Sequence variants of a nanobody against a Pseudomonas DUF7683 protein

The target was a DUF7683 domain-containing protein from Pseudomonas.

Target sequence: MTYEVYGIPANSDLAVFETDLPSTVNTETLASIMGWESEEDAFLDYRLTPEQISDIEHLATIELPKELALYLSCHA

Starting nanobody, numbered sequentially along the chain: EVQLVESGGGLVQPGRSLTLSCAASGFRLRFASMGWYRQAPGKQRELVAAIRRDSTDYADSVKGRFTISRDNAKNSIYLQMNSLRPEDTALYYCAATTPDTGYIYWGQGTQVTVSS

A model of the two together, with the target as the first chain:
Amino acid sequence: MTYEVYGIPANSDLAVFETDLPSTVNTETLASIMGWESEEDAFLDYRLTPEQISDIEHLATIELPKELALYLSCHA
Amino acid sequence: EVQLVESGGGLVQPGRSLTLSCAASGFRLRFASMGWYRQAPGKQRELVAAIRRDSTDYADSVKGRFTISRDNAKNSIYLQMNSLRPEDTALYYCAATTPDTGYIYWGQGTQVTVSS
């Protein structure tokens, strides 16, 4: 599975930002960040909190646009 | 408040079809990710199908037989189940995440029993 983050402006329903996350961000590392009880929880999209954004930025060594509503999504 | 209400379960013969519905309230379905999970007695809950803004996902055991769909006007998702087998017998749950929170919301479930 690969993961992406996408971002939607507050007054829109269209994503204006999308980025794939590196393999260092995977189900194992995300489960504790996201509080998942099962790996199958990864098959929904999740609105990210500021703390989760910070954790993902650290793991992926990237900067995410925090002015957007950011969501975590997986692709099989 | 977020609520998910499943319906459409029942007793059906093997090889027949059934449609489950999940009516959502308290959020706009258009921006949610949603899915169907199932739990048979003595087994762990498993994913059946998920629908998100860009994709659908299916468990291997149901691919080609089950179809998830969304009707934003009715604020509902559906699971079309074709070619039902006895091993599809389970309590089926609707689940959702909303665009405002990172929590999973669960319905109470609807029973599907496939038996002769």
């Amino acid at each position: 599975m690969t993961y992406e983050v996408y971002g939607i402006p507050a007054n829109s329903d269209l994503a204006v930002f999308e980025t794939d996350l590196p393999s260092t961000v995977n189900t194992e590392t995300l489960a504790s960040i996201m509080g998942w009880e099962s790996e199958e929880d990864a098959f929904l999209d999740y609105r990210l909190t500021p703390e989760q954004i910070s954790d993902i930025e650290h793991l992926a060594t990237i900067e995410l646009p925090k002015e957007l509503a950011l969501y975590l999504s997986c692709h099989a | 408040e977020v609520q998910l209400v499943e319906s459409g379960g029942g007793l059906v013969q093997p090889g027949r079809s059934l449609t489950l519905s999940c009516a959502a309230s308290g959020f706009r379905l258009r921006f949610a990710s949603m899915g169907w999970y199932r739990q048979a007695p003595g087994k762990q809950r498993e994913l059946v199908a998920a629908i998100r803004r860009d994709s659908t996902d299916y468990a291997d055991s149901v691919k080609g037989r089950f179809t998830i769909s969304r009707d934003n006007a009715k604020n509902s998702i559906y699971l079309q189940m074709n070619s039902l087998r006895p091993e599809d017998t389970a309590l089926y749950y609707c689940a959702a995440t909303t665009p405002d929170t990172g929590y999973i919301y669960w319905g109470q479930g609807t029973q599907v029993t496939v038996s002769s």

All structures and effects on binding described here were computed predictions, not laboratory measurements.

The R30K change was predicted to be about neutral for binding. In the binder's CDR1, Arg30 had formed a salt bridge with target Asp13, whereas lysine kept the positive charge but only grazed that residue. The bridge therefore appeared to contribute little, and the starting design remained the current lead.

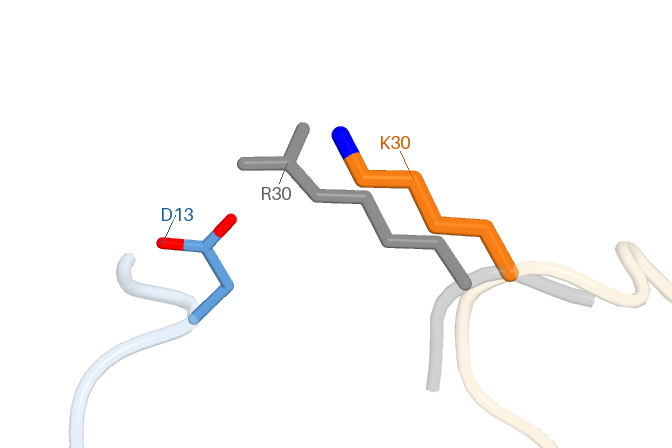
R30K beside target Asp13, with the old side chain in gray, the new one in orange and the target in blue. Each close-up shows one of several predicted models, with close polar atoms joined by dashes; some don't hold up in repeat predictions, and the text doesn't count them.

Introducing T97I into the binder greatly decreased its predicted affinity. Thr97 in CDR3 had rested against target Leu44 and Tyr46 and hydrogen-bonded to the backbone of Asp45 between them. The mutant could not be placed reliably on the target. Isoleucine is bulkier and has no hydroxyl, so the site probably needed a small side chain able to bond to this loop.

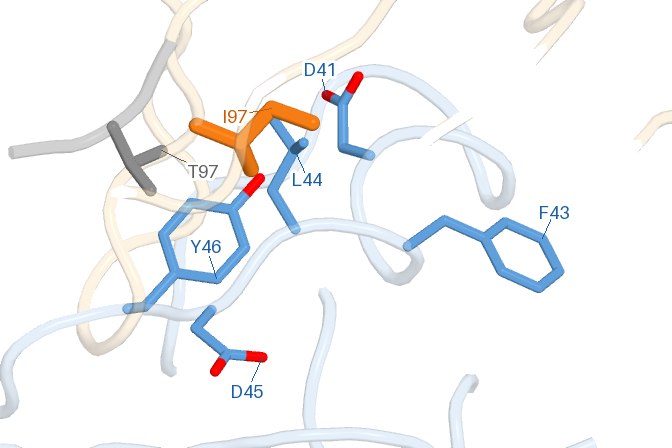
T97I overlaid on the earlier pose, with target Leu44, Asp45 and Tyr46.

The I104Q edit strongly destabilized the modelled complex. Binder Ile104, also in CDR3, had lain against target Asp41 and Tyr46, and no dependable binding mode emerged with glutamine. A flexible polar amide was presumably a poor substitute for a branched hydrocarbon next to the tyrosine ring.

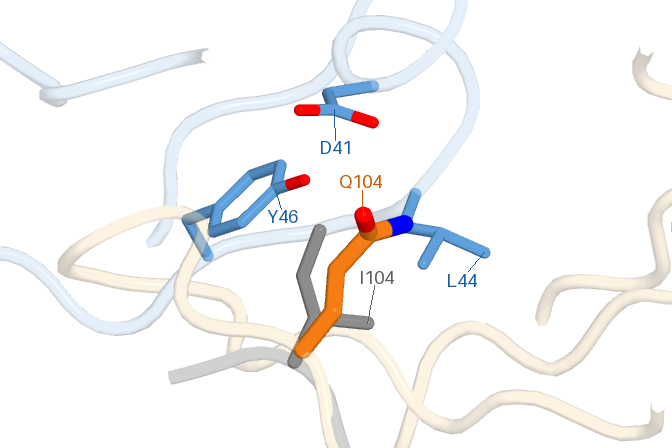
I104Q overlaid on the earlier pose, with target Asp41, Leu44 and Tyr46.

Benchmarked against the current lead, the D54Y mutant ranked higher for predicted binding. Asp54 in the binder's CDR2 had made no lasting contact. Tyrosine settled against target Tyr6, and the neighbouring binder Arg53 gained a contact with target Ile8. The benefit could have come from the added packing or from removing a negative charge near target Glu4, Asp13 and Glu18. D54Y was carried forward.

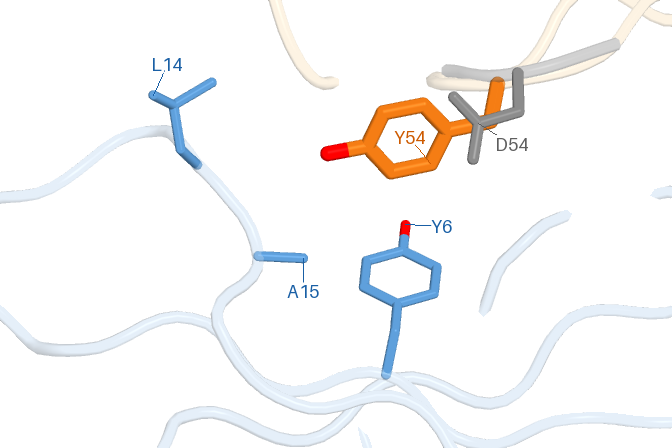
D54Y with target Tyr6, Leu14 and Ala15.

In predicted binding, the R28T+D57L+Y103P mutant was much improved. Only binder position 57, in CDR2, touched the target consistently, meeting its Phe43 both before and after the edit. Leucine plausibly suited that aromatic ring better than a carboxylate did, but no mutant separated its effect from those at positions 28 in CDR1 and 103 in CDR3.

Elsewhere, binder Tyr54 gained a hydrogen bond to the backbone of target Ala15. Binder Leu47 and Ala50 lost their packing against target Glu40 and Phe43, respectively, and binder Arg52 lost a hydrogen bond to the Phe43 backbone. All three edits entered the current lead.

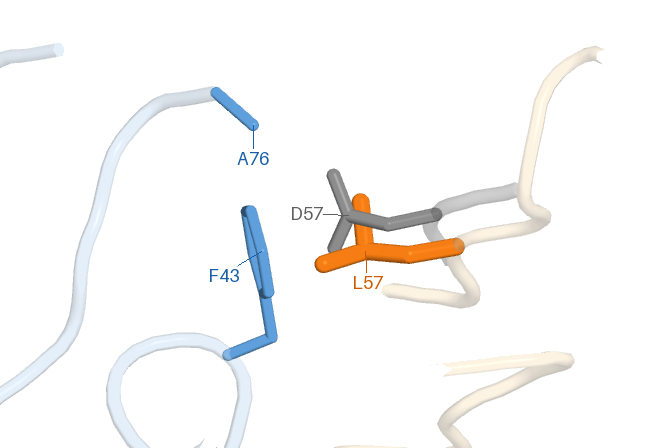
D57L with target Phe43 and Ala76.

For R53E, much weaker binding was computed. Binder Arg53 in CDR2 had lain across target Tyr6 and Ile8, and the mutant had no well-defined position on the target. In the starting design this arginine had also formed salt bridges with target Glu4 and Glu18, which suggested that glutamate both shortened the packing surface and brought a negative charge into acidic surroundings.

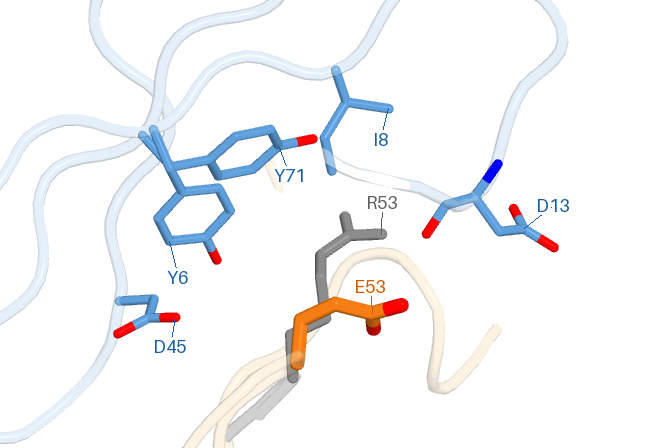
R53E with target Tyr6, Ile8, Asp13, Asp45 and Tyr71.

The Y54N change was roughly neutral for modelled binding. Binder Tyr54 had contacted target Tyr6 and hydrogen-bonded to the backbone of target Ala15, while asparagine made no persistent contact. Because these interactions could be given up at little cost, the earlier gain from D54Y probably owed more to removing aspartate than to adding a ring. The current lead kept Tyr54.

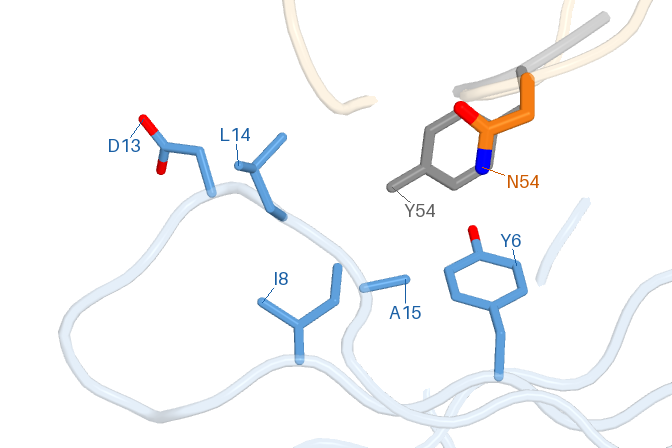
Y54N with target Tyr6, Ile8 and Asp13 to Ala15.

Introducing T97F+P99Y+I104F sharply lowered the binder's predicted affinity. In its CDR3, Thr97 and Ile104 had both contacted target Leu44 and Tyr46, and the backbone of binder Pro99 had hydrogen-bonded to target Arg47 and Tyr71. No credible complex was obtained. Three aromatic rings may have overfilled a close-fitting surface, and the Thr97 hydroxyl was lost too, but the individual effects could not be separated.

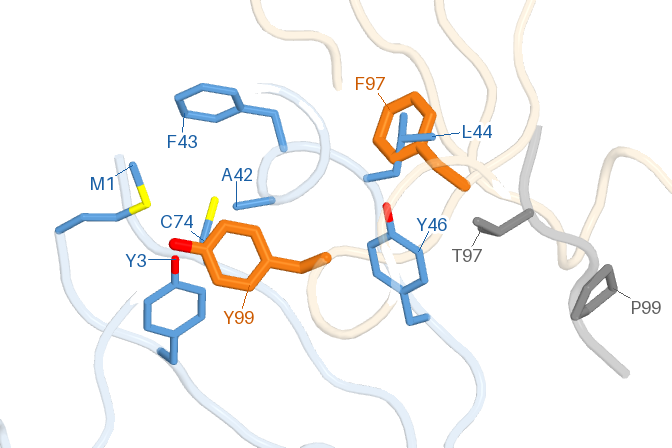
P99Y and T97F overlaid on the earlier pose, with target residues including Phe43, Leu44 and Tyr46.

The outcome of F31S+P99K+I104V was a far less stable predicted complex. Binder Phe31 in CDR1 had leaned on target Asp13, and the mutant's placement was too uncertain to assign new contacts. Serine and valine offered less packing surface than the residues they replaced, while lysine removed the proline constraint from the CDR3 segment bonded to target Arg47 and Tyr71. Any of these could have contributed.

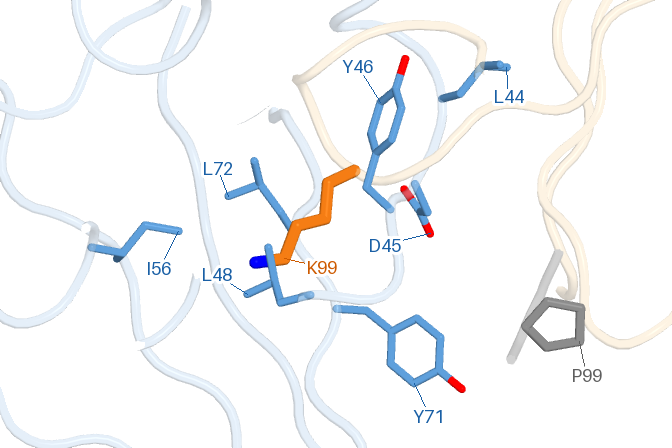
P99K overlaid on the earlier pose, with target residues including Tyr46, Leu48 and Tyr71.

Compared with the current lead, the R52W mutant ranked far lower for predicted binding. Binder Arg52 in CDR2 had stretched along target Leu44 and Asp45, formed a salt bridge with the latter, and hydrogen-bonded to target Ser73 and the backbone of Cys74. Tryptophan gave no trustworthy arrangement of the two proteins. Its rigid, neutral ring was unlikely to reproduce a network built on arginine's charge, reach and multiple hydrogen-bond donors.

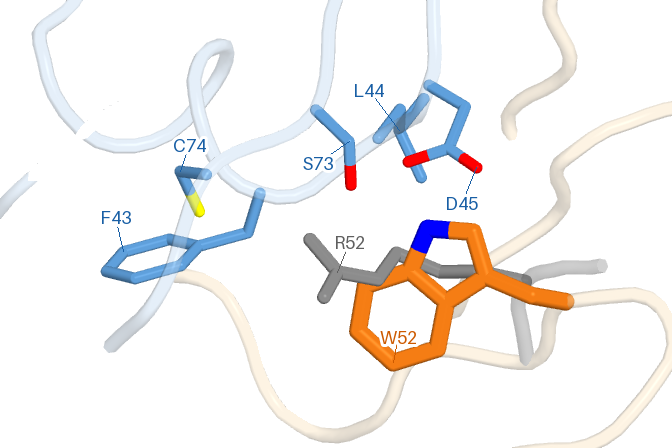
R52W overlaid on the earlier pose, with target Phe43 to Asp45, Ser73 and Cys74.

Modelled binding of the A95R+P99E+D100N mutant was severely impaired. In the binder's CDR3, Ala95 and Asp100 had only brushed target Leu44 and Arg47, respectively, whereas Pro99 had supplied backbone hydrogen bonds. The mutant did not dock convincingly. Crowding by the long arginine, loss of proline's rigidity and loss of the charge at position 100 were all possible causes.

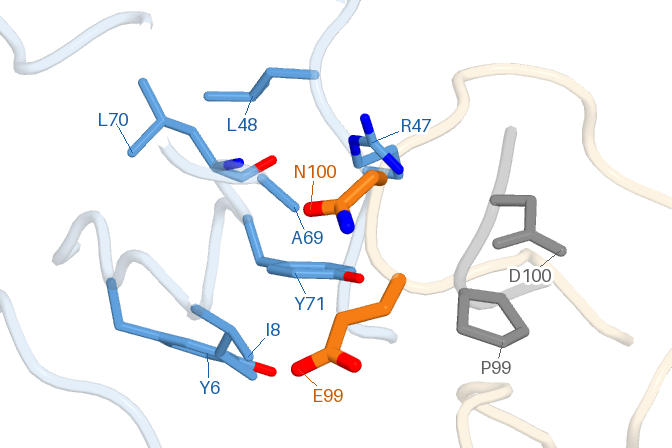
P99E and D100N overlaid on the earlier pose, with target residues including Arg47, Leu48 and Tyr71.

For Y54R+T101S+G102S, essentially unaltered binding was computed. Binder Arg54 kept the contact with target Tyr6 and added salt bridges to target Glu4 and Glu18. In CDR3, Ser101 stayed in marginal contact with target Arg47, and Ser102 skimmed target Thr49 as well as the Tyr46 and Arg47 that glycine had approached. The new bridges brought no net gain, consistent with a tolerant position 54, although offsetting effects were possible. The edits were not kept.

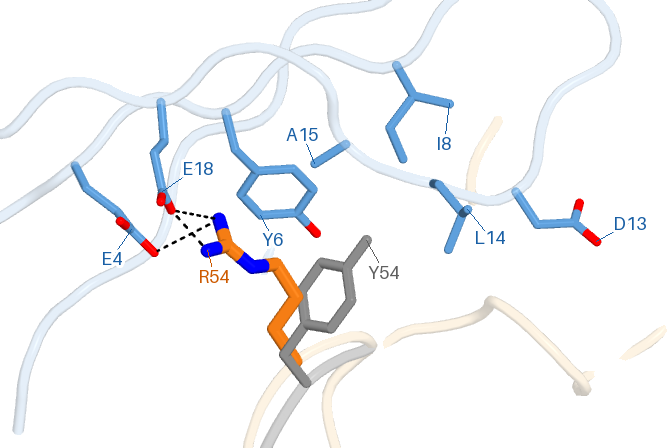
Y54R with target residues including Glu4, Tyr6 and Glu18.

The L29V change was predicted to help binding. Neither leucine nor valine at this CDR1 position made sustained contact with the target, and binder Arg30 lost its salt bridge to target Asp13. The contacts did not explain the gain, which may have reflected a change in the loop's shape. L29V joined the current lead.

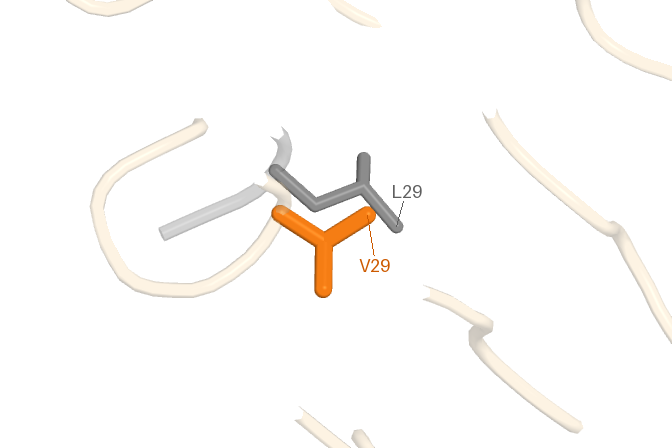
L29V, with no target residue close enough to be drawn.

Introducing F31D+R52F+P99Y greatly reduced the expected affinity. The mutant had no reliable bound orientation. Aspartate put a like charge where binder Phe31 had met target Asp13, and phenylalanine could not replace the polar bonds from binder Arg52 to target Asp45, Ser73 and Cys74. Tyrosine replaced the proline whose backbone had bonded to target Tyr71. Each edit was a plausible liability, but their shares were unknown.

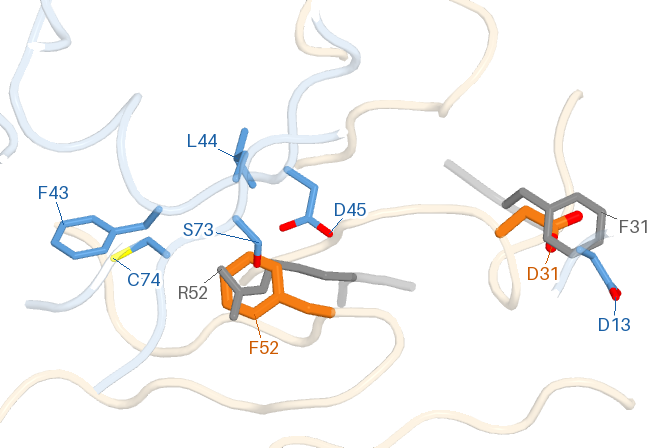
R52F and F31D with target residues including Asp13, Asp45, Ser73 and Cys74.

The S33R edit heavily destabilized the predicted complex. Binder Ser33 in CDR1 had sat against target Leu44 and Asp45 and hydrogen-bonded to the Asp45 backbone. With arginine, the binding geometry was unresolved. A positive charge might seem attractive beside an aspartate, but a site so close to the target's main chain probably had room only for a small residue.

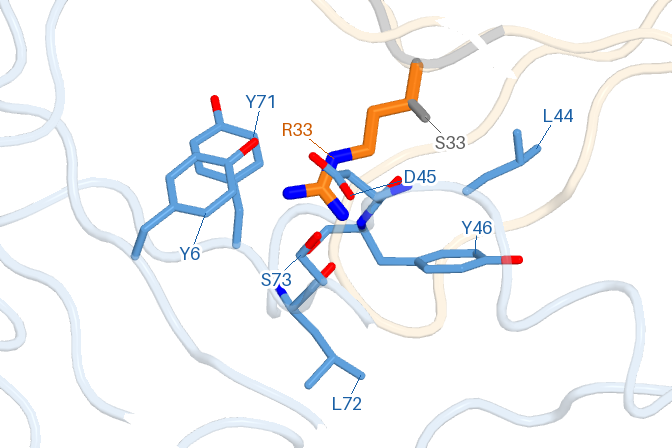
S33R overlaid on the earlier pose, with target residues including Leu44, Asp45 and Tyr46.

Set against the current lead, the P99Y mutant ranked much lower for computed binding. The backbone hydrogen bond from binder Pro99 to target Tyr71 gave way to glancing contacts with target Arg47 and Tyr71, and binder Arg52 lost its hydrogen bond to target Ser73. This edit alone was thus enough for a large loss. Proline may have held CDR3 in a shape suited to the target, an inference consistent with the poor results of the combined mutants carrying tyrosine, lysine or glutamate here.

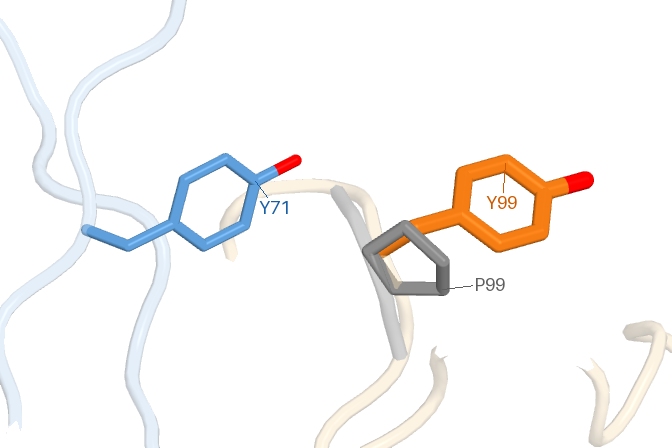
P99Y beside target Tyr71.

In predicted binding, the G35V+R53M+D100E mutant was greatly impaired. Binder Gly35 in CDR1 had lightly touched target Leu44. Binder Arg53 had contacted target Tyr6 and Ile8 and hydrogen-bonded to the target's Asp13 backbone, and in this lead binder Asp100 had formed a salt bridge with target Arg47. The mutant yielded no dependable complex. Valine added bulk, methionine removed charge and hydrogen-bond donors, and glutamate lengthened the acidic side chain, but none could be singled out.

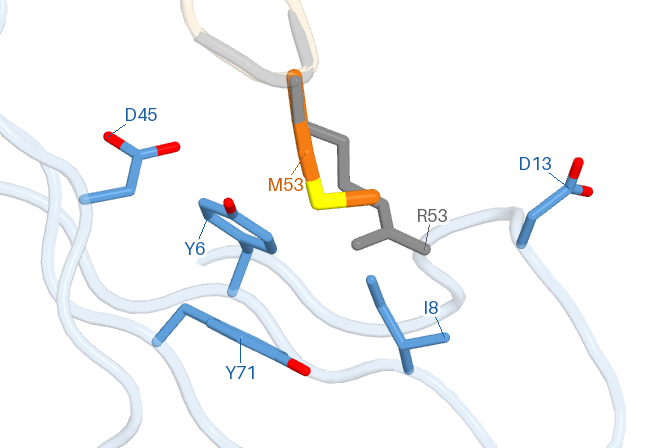
R53M with target Tyr6, Ile8, Asp13, Asp45 and Tyr71.

The best design overall was R28T+L29V+D54Y+D57L+Y103P. It ranked far above the starting nanobody for predicted binding, and its interface was modelled with confidence.

Final sequence: EVQLVESGGGLVQPGRSLTLSCAASGFTVRFASMGWYRQAPGKQRELVAAIRRYSTLYADSVKGRFTISRDNAKNSIYLQMNSLRPEDTALYYCAATTPDTGPIYWGQGTQVTVSS

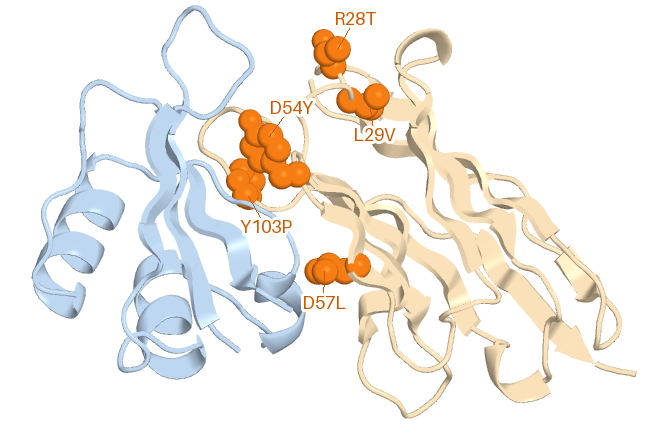
The whole final complex, with the target in pale blue, the binder in pale orange and the side chains that differ from the start as orange spheres.

Taken together, the predictions favored a binder that fitted closely around the target loop from Leu44 to Arg47. Small hydroxyl-bearing residues at binder positions 33 and 97 bonded to the backbone of target Asp45, while arginine at 52 paired with its charge and reached target Ser73 and Cys74. Isoleucine at binder position 104 covered target Leu44 and Tyr46, and proline at 99 presented its backbone to target Tyr71. The binder's framework residues Tyr37 and Leu47 bonded to target Glu40 but were never varied, and its contact residues Phe31, Asp100 and Thr101 were changed only in combination.

Around this core, the predictions favored arginine at binder position 53, against target Tyr6 and Ile8, and a non-acidic residue at 54. Leucine at 57, facing target Phe43 and Ala76, was favored as part of a set with binder Thr28 and Pro103, and valine at 29 was favored without steady target contact. The models disfavored acidic side chains at binder positions 53 and 54, added bulk at 33 or 97, an aromatic ring at 52, a polar amide at 104 and replacement of Pro99.